A leucine at the very end of the target's chain offers a binder both a greasy side chain and backbone oxygens for hydrogen bonding. The target is a LysM peptidoglycan-binding domain-containing protein from Eubacteriales, and the binder is an 81-residue helical miniprotein. All structures and effects on binding described here come from computation rather than experiment.

Target sequence: MYLYVDQYIVQPGDTLYNIAQRFFLLNYTQILRVNKDISNPDVIYPGQVINIPKMVPMNTYIVQPGDTLDDIVHSYNQEHFEIYGFNITCDEVLAYNPMIVNPNLIYPGMIIYLPEFL

Starting binder sequence: SLKDIDIKNIDDIVDYLSELLGLYEEKGKSAEKFIRKKLKKLFEAMGLEGDFENFKDGPLEGSFFNAIADFLEEKLEEAAA

Predicted starting complex, target first:
């Protein structure tokens, strides 16, 4: 479902409300759900690290022998273009998969998160 | 698919609307037709097909998605009363 979470360093002047707007979240309670250590939503501090949910539903793909990231993305786009009307890029997939340090070095059995737009 | 969303739960609806807003921010015009189709399907699933006419051409911005969320929340509250 919504399995990908990113981190954000609170800046001076931030509120959970304006952080939510910056990350295109309609309600700051979406942030609270992934930050159980925030007891008072009105109290956040510059330098505090908070989790930001990514509202992109994810499926997993298990890397097969001989796969490249380019081929995985190409196959994904061939499968989904008729449904979505758009393609995704390798850069977008890398953003969802920060564990991929070198996009040219993926190995069989590696789990890659790919979006499944509802 | 909408079957993965509990349309009686406003939090699920808000999460879905946030997905669509984020998608538009990422893909822009190339995703517009997909997003408008999904909004229409959401209204249809909630029995609000007629009300979709008031939202079908809105700008795909945060304030517009908030207006949809507010409208749908009101309808859920009316149905629960």
């Amino acid at each position: 479902m919504y399995l990908y979470v990113d981190q954000y360093i609170v800046q001076p002047g931030d509120t959970l409300y304006n952080i939510a707007q910056r990350f295109f979240l309609l309600n700051y309670t979406q942030i609270l759900r992934v930050n159980k250590d925030i007891s008072n939503p009105d109290v956040i501090y510059p330098g505090q690290v908070i989790n930001i949910p990514k509202m992109v539903p994810m499926n997993t793909y298990i890397v097969q022998p001989g796969d490249t990231l380019d081929d995985i993305v190409h196959s994904y786009n061939q499968e989904h273009f008729e449904i979505y009307g758009f393609n995704i890029t390798c850069d977008e997939v890398l953003a969802y998969n920060p564990m991929i340090v070198n996009p040219n070095l993926i190995y069989p059995g590696m789990i890659i998160y790919l979006p499944e737009f509802l | 698919s909408l079957k993965d969303i509990d349309i009686k739960n406003i939090d699920d609806i808000v999460d879905y609307l946030s997905e669509l807003l984020g998608l538009y921010e990422e893909k822009g015009k190339s995703a517009e037709k997909f997003i408008r189709k999904k909004l229409k399907k959401l209204f249809e699933a909630m029995g609000l097909e007629g009300d979709f006419e008031n939202f079908k051409d809105g700008p795909l911005e945060g304030s517009f998605f908030n207006a949809i969320a507010d409208f749908l929340e009101e309808k859920l509250e009316e149905a629960a009363a």

That leucine, L118, belongs to a largely loop-built site that also includes F24, L26, M55, P57, F86 and F117, with polar Q30, R33 and E92 on neighboring helices. The binder meets it mainly through helices 1 and 2. Each variant is made from, and compared with, the working design, the best obtained so far, which at first is the starting binder.

## Positions 4, 11 and 18

The variant carrying D4T, D11Q and S18F is expected to be a much weaker binder, and it cannot be placed reliably on the target. Binder D4 originally rests against target L118, and D11 only grazes target R33. Binder S18 hydrogen-bonds to target Q30 and the backbone of L26. Phenylalanine cannot make those side-chain bonds and needs far more room, a plausible cause, although the replacements are not tested separately.

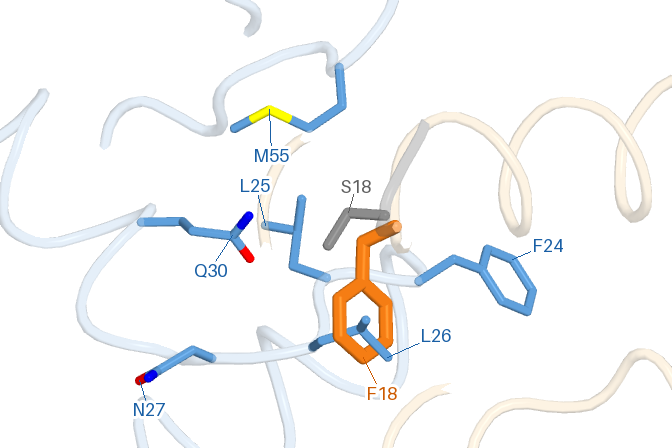
S18F, laid onto the earlier pose near target L26, Q30 and M55, with the old side chain gray, the new one orange and target residues blue. The close-ups each come from a single predicted structure, whose polar contacts are dashed; the text goes by what most predictions agree on, which may be fewer bonds.

## Aspartate at position 25

E25D is expected to reduce affinity sharply, leaving no dependable model of the complex. In helix 1, binder E25 lies against the ring of target F24. Aspartate has one methylene fewer, so it probably offers less nonpolar surface while holding its charge closer in. It is also a poorer helix former.

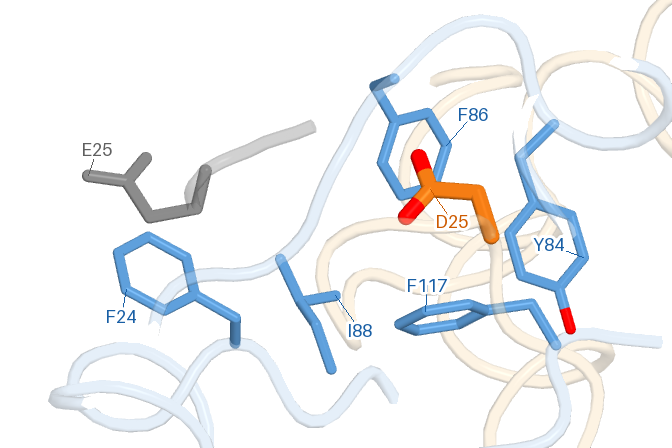
E25D, laid onto the earlier pose, with target F24, Y84 and F86.

## Valine at position 19

With E19V, the design is expected to be a stronger binder, and this variant becomes the working design. The glutamate, in helix 1, sits against target M55 and P57 and hydrogen-bonds to the backbone of L118. Valine gives up that bond, keeps M55 and P57, and adds target M1. Such nonpolar surroundings appear to suit a hydrocarbon better than a charge. The gain comes despite lost contacts between binder E26 and target E92, and between binder F34 and target F86.

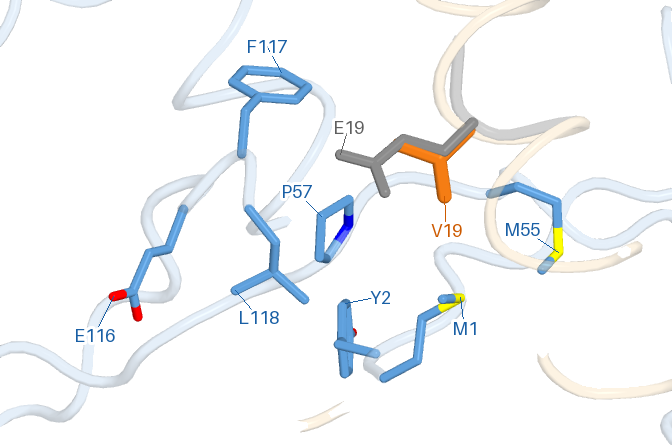
E19V among target M1, M55, P57 and L118.

## Positions 14, 15 and 30

Together, V14K, D15E and S30P are expected to reduce affinity greatly, and no trustworthy bound arrangement emerges. Binder V14 and S30 are marginal to the interface, but D15 forms a hydrogen bond with target Q30 and a salt bridge with R33. A longer acid may misalign these, lysine brings positive charge near R33, and proline may distort helix 2. Any of these could be responsible.

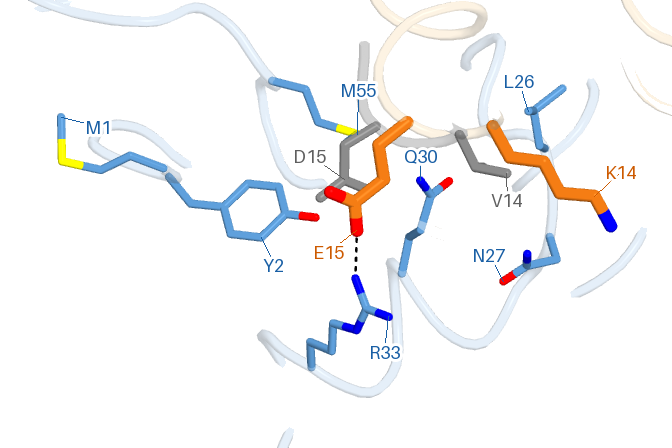
D15E and V14K near target N27, Q30, R33 and M55.

## Positions 14, 19 and 23

Combining V14E, V19F and L23I gives what is expected to be a weaker binder. Binder E14 gains hydrogen bonds to target N27 and Q30, F19 trades target M1 for V56 and F117, and I23 keeps the leucine's contacts with target F86 and F117. Elsewhere, some contacts form and others lapse, including that of binder L21 with target L26. These mixed changes do not clearly explain the decline, and the valine design stays.

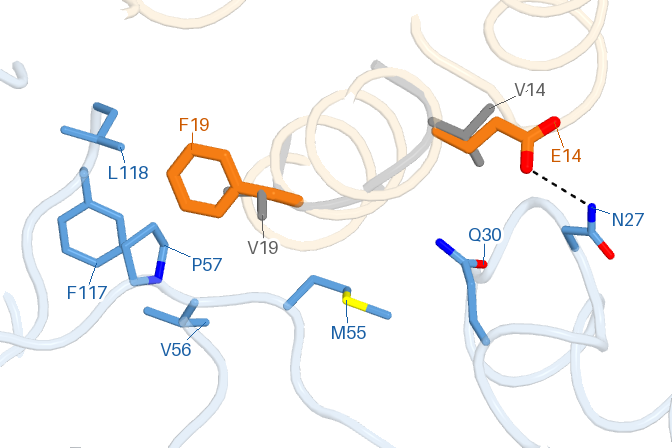
V19F and V14E with target N27, Q30, M55, P57 and F117.

## Positions 21, 30 and 38

A large loss of affinity is expected from L21F, S30Q and K38S, with the binder's position left uncertain. Binder L21 normally fits against target F24 and L26, S30 skirts the loop around target G85, and K38 leans on target L118. The larger residues may crowd the interface, while serine may fall short of L118, but their effects cannot be disentangled.

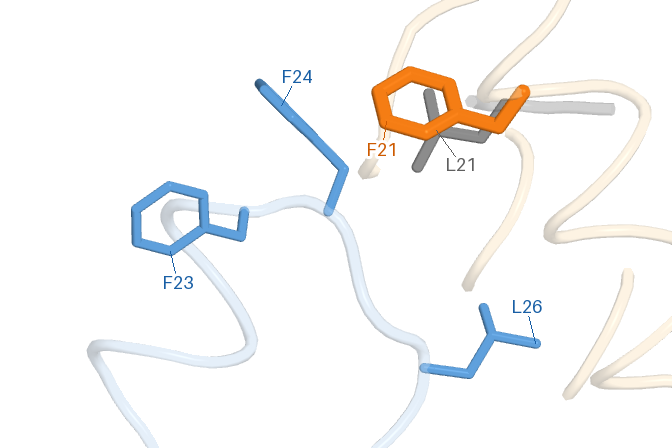
L21F beside target F23, F24 and L26.

## Positions 1, 27 and 34

The replacements S1T, K27E and F34L are expected to make a far weaker binder, for which no convincing complex is found. Binder S1 merely brushes target L118. Binder K27, however, lies along target F86, hydrogen-bonds to the backbone of N87 and pairs with E92, so glutamate would turn attraction into repulsion. Leucine also offers less surface than binder F34 to target I83, Y84 and F117. Either change could contribute.

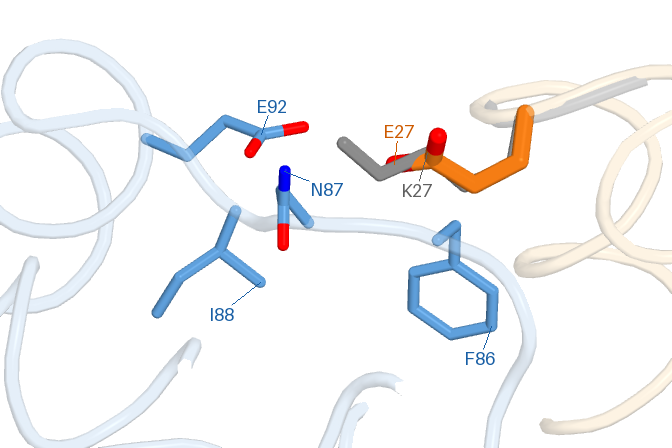
K27E, laid onto the earlier pose, near target F86, N87 and E92.

## Methionine at position 25

E25M is expected to enhance affinity, and it joins V19 in the working design. Both the old and new side chains touch target F24, so the difference presumably lies in the quality of that contact. Methionine keeps the reach that aspartate lacks and presents a flexible, uncharged surface to the aromatic ring.

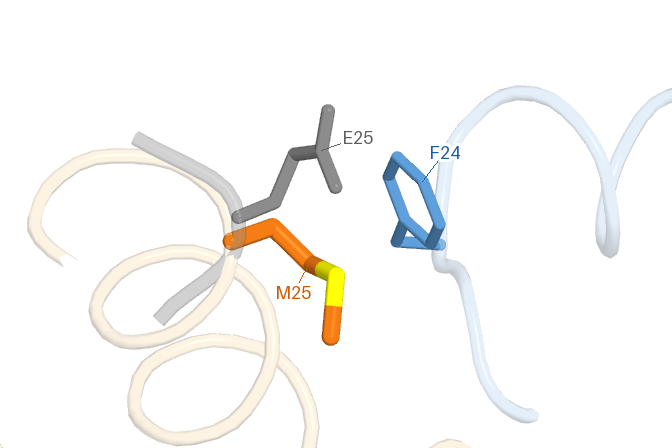
E25M next to target F24.

## Tyrosine at position 23

L23Y is expected to reduce affinity severely, and the variant has no well-defined placement. In helix 1, binder L23 nestles against target F86 and F117. Isoleucine retains those contacts in an earlier variant, which suggests that the space accepts a medium aliphatic side chain but not a long ring ending in a hydroxyl.

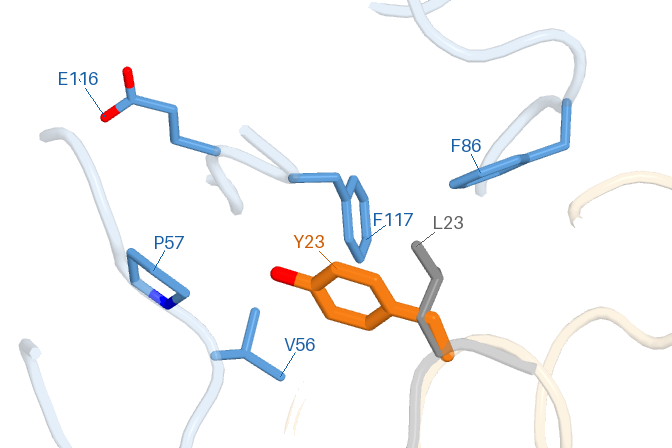
L23Y near target P57, F86 and F117.

## Phenylalanine at position 19

On its own, V19F is expected to leave affinity about the same, so valine remains. Binder V19 by now reaches target M1, M55, P57 and F117, and phenylalanine keeps all but M1. Nearby, binder I5 picks up M1 and Y16 hydrogen-bonds to the backbone of target L118. This patch seems to accept either size of nonpolar side chain.

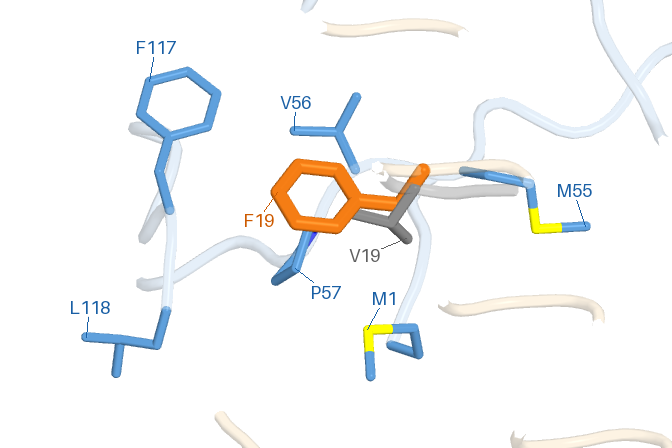
V19F with target M1, M55, P57 and F117.

## Valine at position 13

No appreciable change in affinity is expected from I13V, and it is not carried forward. Although position 13 lies in helix 1, neither residue makes lasting contact with the target. Binder S18 gains a nonpolar contact with target L26, to no evident benefit.

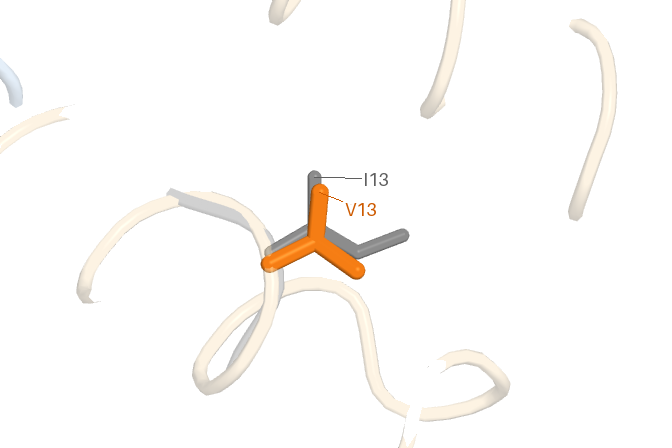
I13V, with no target residue close enough to be drawn.

## Positions 14, 15 and 21

The design bearing V14H, D15A and L21S is expected to be a much weaker binder. Binder H14 settles against target L26, but A15 loses the aspartate's bonds to target Q30 and R33, and S21 keeps target F24 while losing L26. The binder shifts, making new contacts with target L118 as S18 loses its bond to the L26 backbone. Loss of this polar anchoring is a likely contributor, though no replacement is isolated.

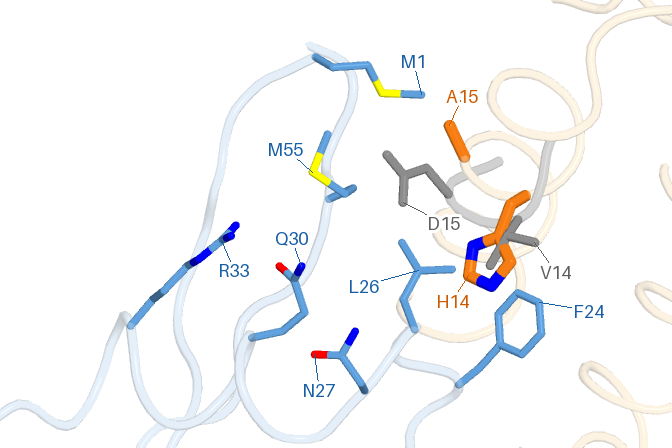
D15A and V14H near target L26, Q30, R33 and M55.

## Leucine at position 66

N66L is expected to reduce affinity. In helix 4, the asparagine only skims target L26, whereas leucine makes fuller contact. Meanwhile binder V19 loses target F117, perhaps because the added bulk nudges the binder. An extra hydrophobic contact need not improve the interface as a whole.

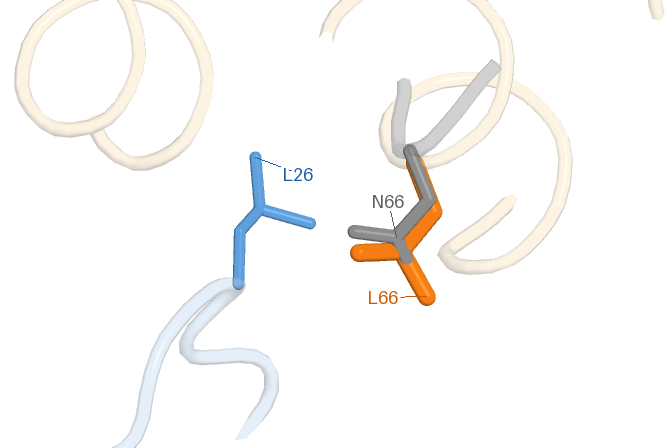
N66L beside target L26.

## Proline at position 38

With K38P, a far weaker binder is expected, and its placement becomes unreliable. Binder K38 lies against target L118 and hydrogen-bonds to its backbone. Proline can make no such bond and also lacks the backbone NH that a helix needs, so it may disturb helix 2 as well as the local contact.

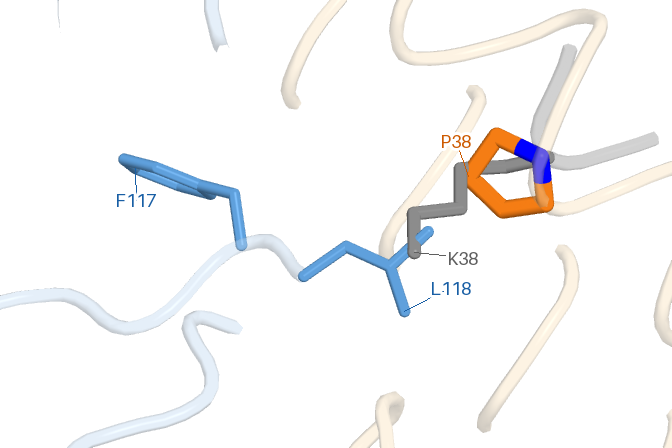
K38P near target F117 and L118.

## Positions 19, 38 and 62

The combination of V19F, K38Q and G62R is expected to enhance affinity and becomes the working design. Binder F19 exchanges target M1 for V56. Q38 gives up the lysine's hold on target L118, which binder F34 now touches. In helix 4, where glycine hardly reaches target L26, R62 lies against Q21 and L26 and hydrogen-bonds to the backbone of L25.

Because V19F alone is neutral, the arginine is an attractive explanation, but Q38 or the combination may matter too. Tolerance of Q38 also suggests that proline's harm comes more from helix distortion than from losing lysine.

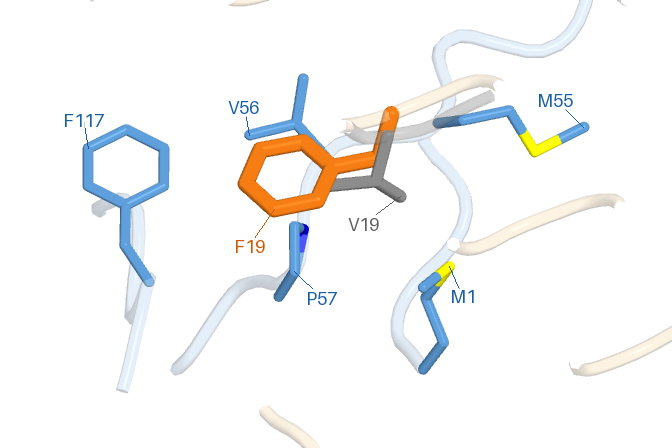
V19F with target M55, V56, P57 and F117.

## Positions 11, 18 and 25

Affinity is expected to fall steeply with D11E, S18M and M25I. Binder E11 has no persistent target contact, and I25 still meets target F24. M18 lies against target L25, L26 and Q30 but lacks the serine's hydrogen bonds, and binder F65 loses L26. A new salt bridge from binder E26 to target K54 does not compensate. As with S18F, lost hydrogen bonds are a plausible but unisolated cause.

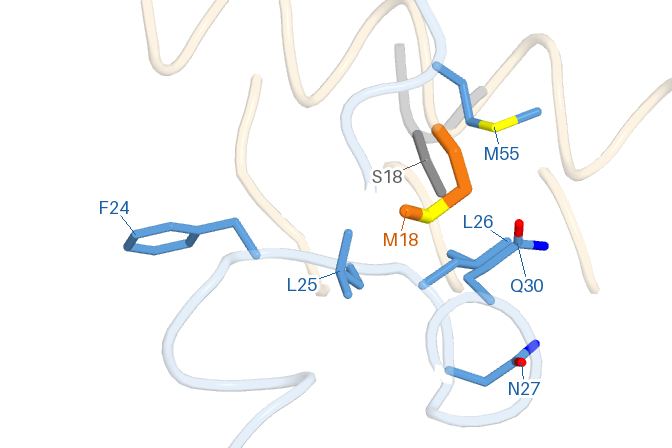
S18M among target L25, L26, Q30 and M55.

## Glutamine at position 65

F65Q yields what is expected to be a weaker binder, so phenylalanine stays. Both residues reach target L26 from helix 4, but a polar amide probably covers the leucine less effectively than a broad nonpolar ring.

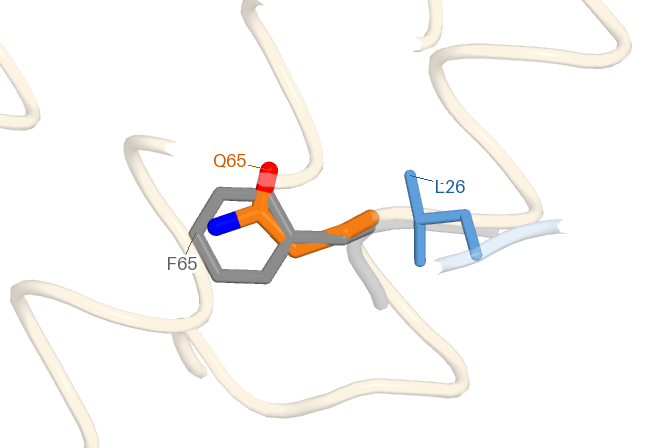
F65Q next to target L26.

## What the target asks of a binder

The best design overall carries E19F, E25M, K38Q and G62R. It is expected to be a much stronger binder than the starting design, and its interface is modelled with confidence.

Final binder sequence: SLKDIDIKNIDDIVDYLSFLLGLYMEKGKSAEKFIRKQLKKLFEAMGLEGDFENFKDGPLERSFFNAIADFLEEKLEEAAA

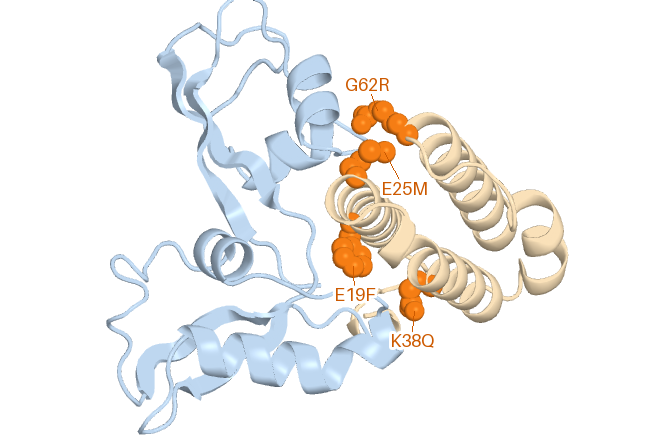
The whole final complex, with the target pale blue, the binder pale orange and side chains that differ from the start as orange spheres.

The predictions favor nonpolar side chains along helix 1: valine or phenylalanine at binder position 19 for target M55, P57 and F117, leucine at 23 for F86 and F117, and methionine at 25 for F24. They also favor phenylalanine at 65 against target L26. Binder L21 and F34 add to this nonpolar face, and the long reach of R62 appears useful, though these positions are changed only in combinations.

With the same caveat, the predictions favor keeping the polar anchors: binder D15 for target Q30 and R33, the small hydroxyl side chain of S18 for Q30 and the L26 backbone, and positive K27 for E92. They argue against acids at binder positions 19 and 25, tyrosine at 23, leucine at 66 and proline in helix 2, and they suggest caution with bulky nonpolar residues at 18.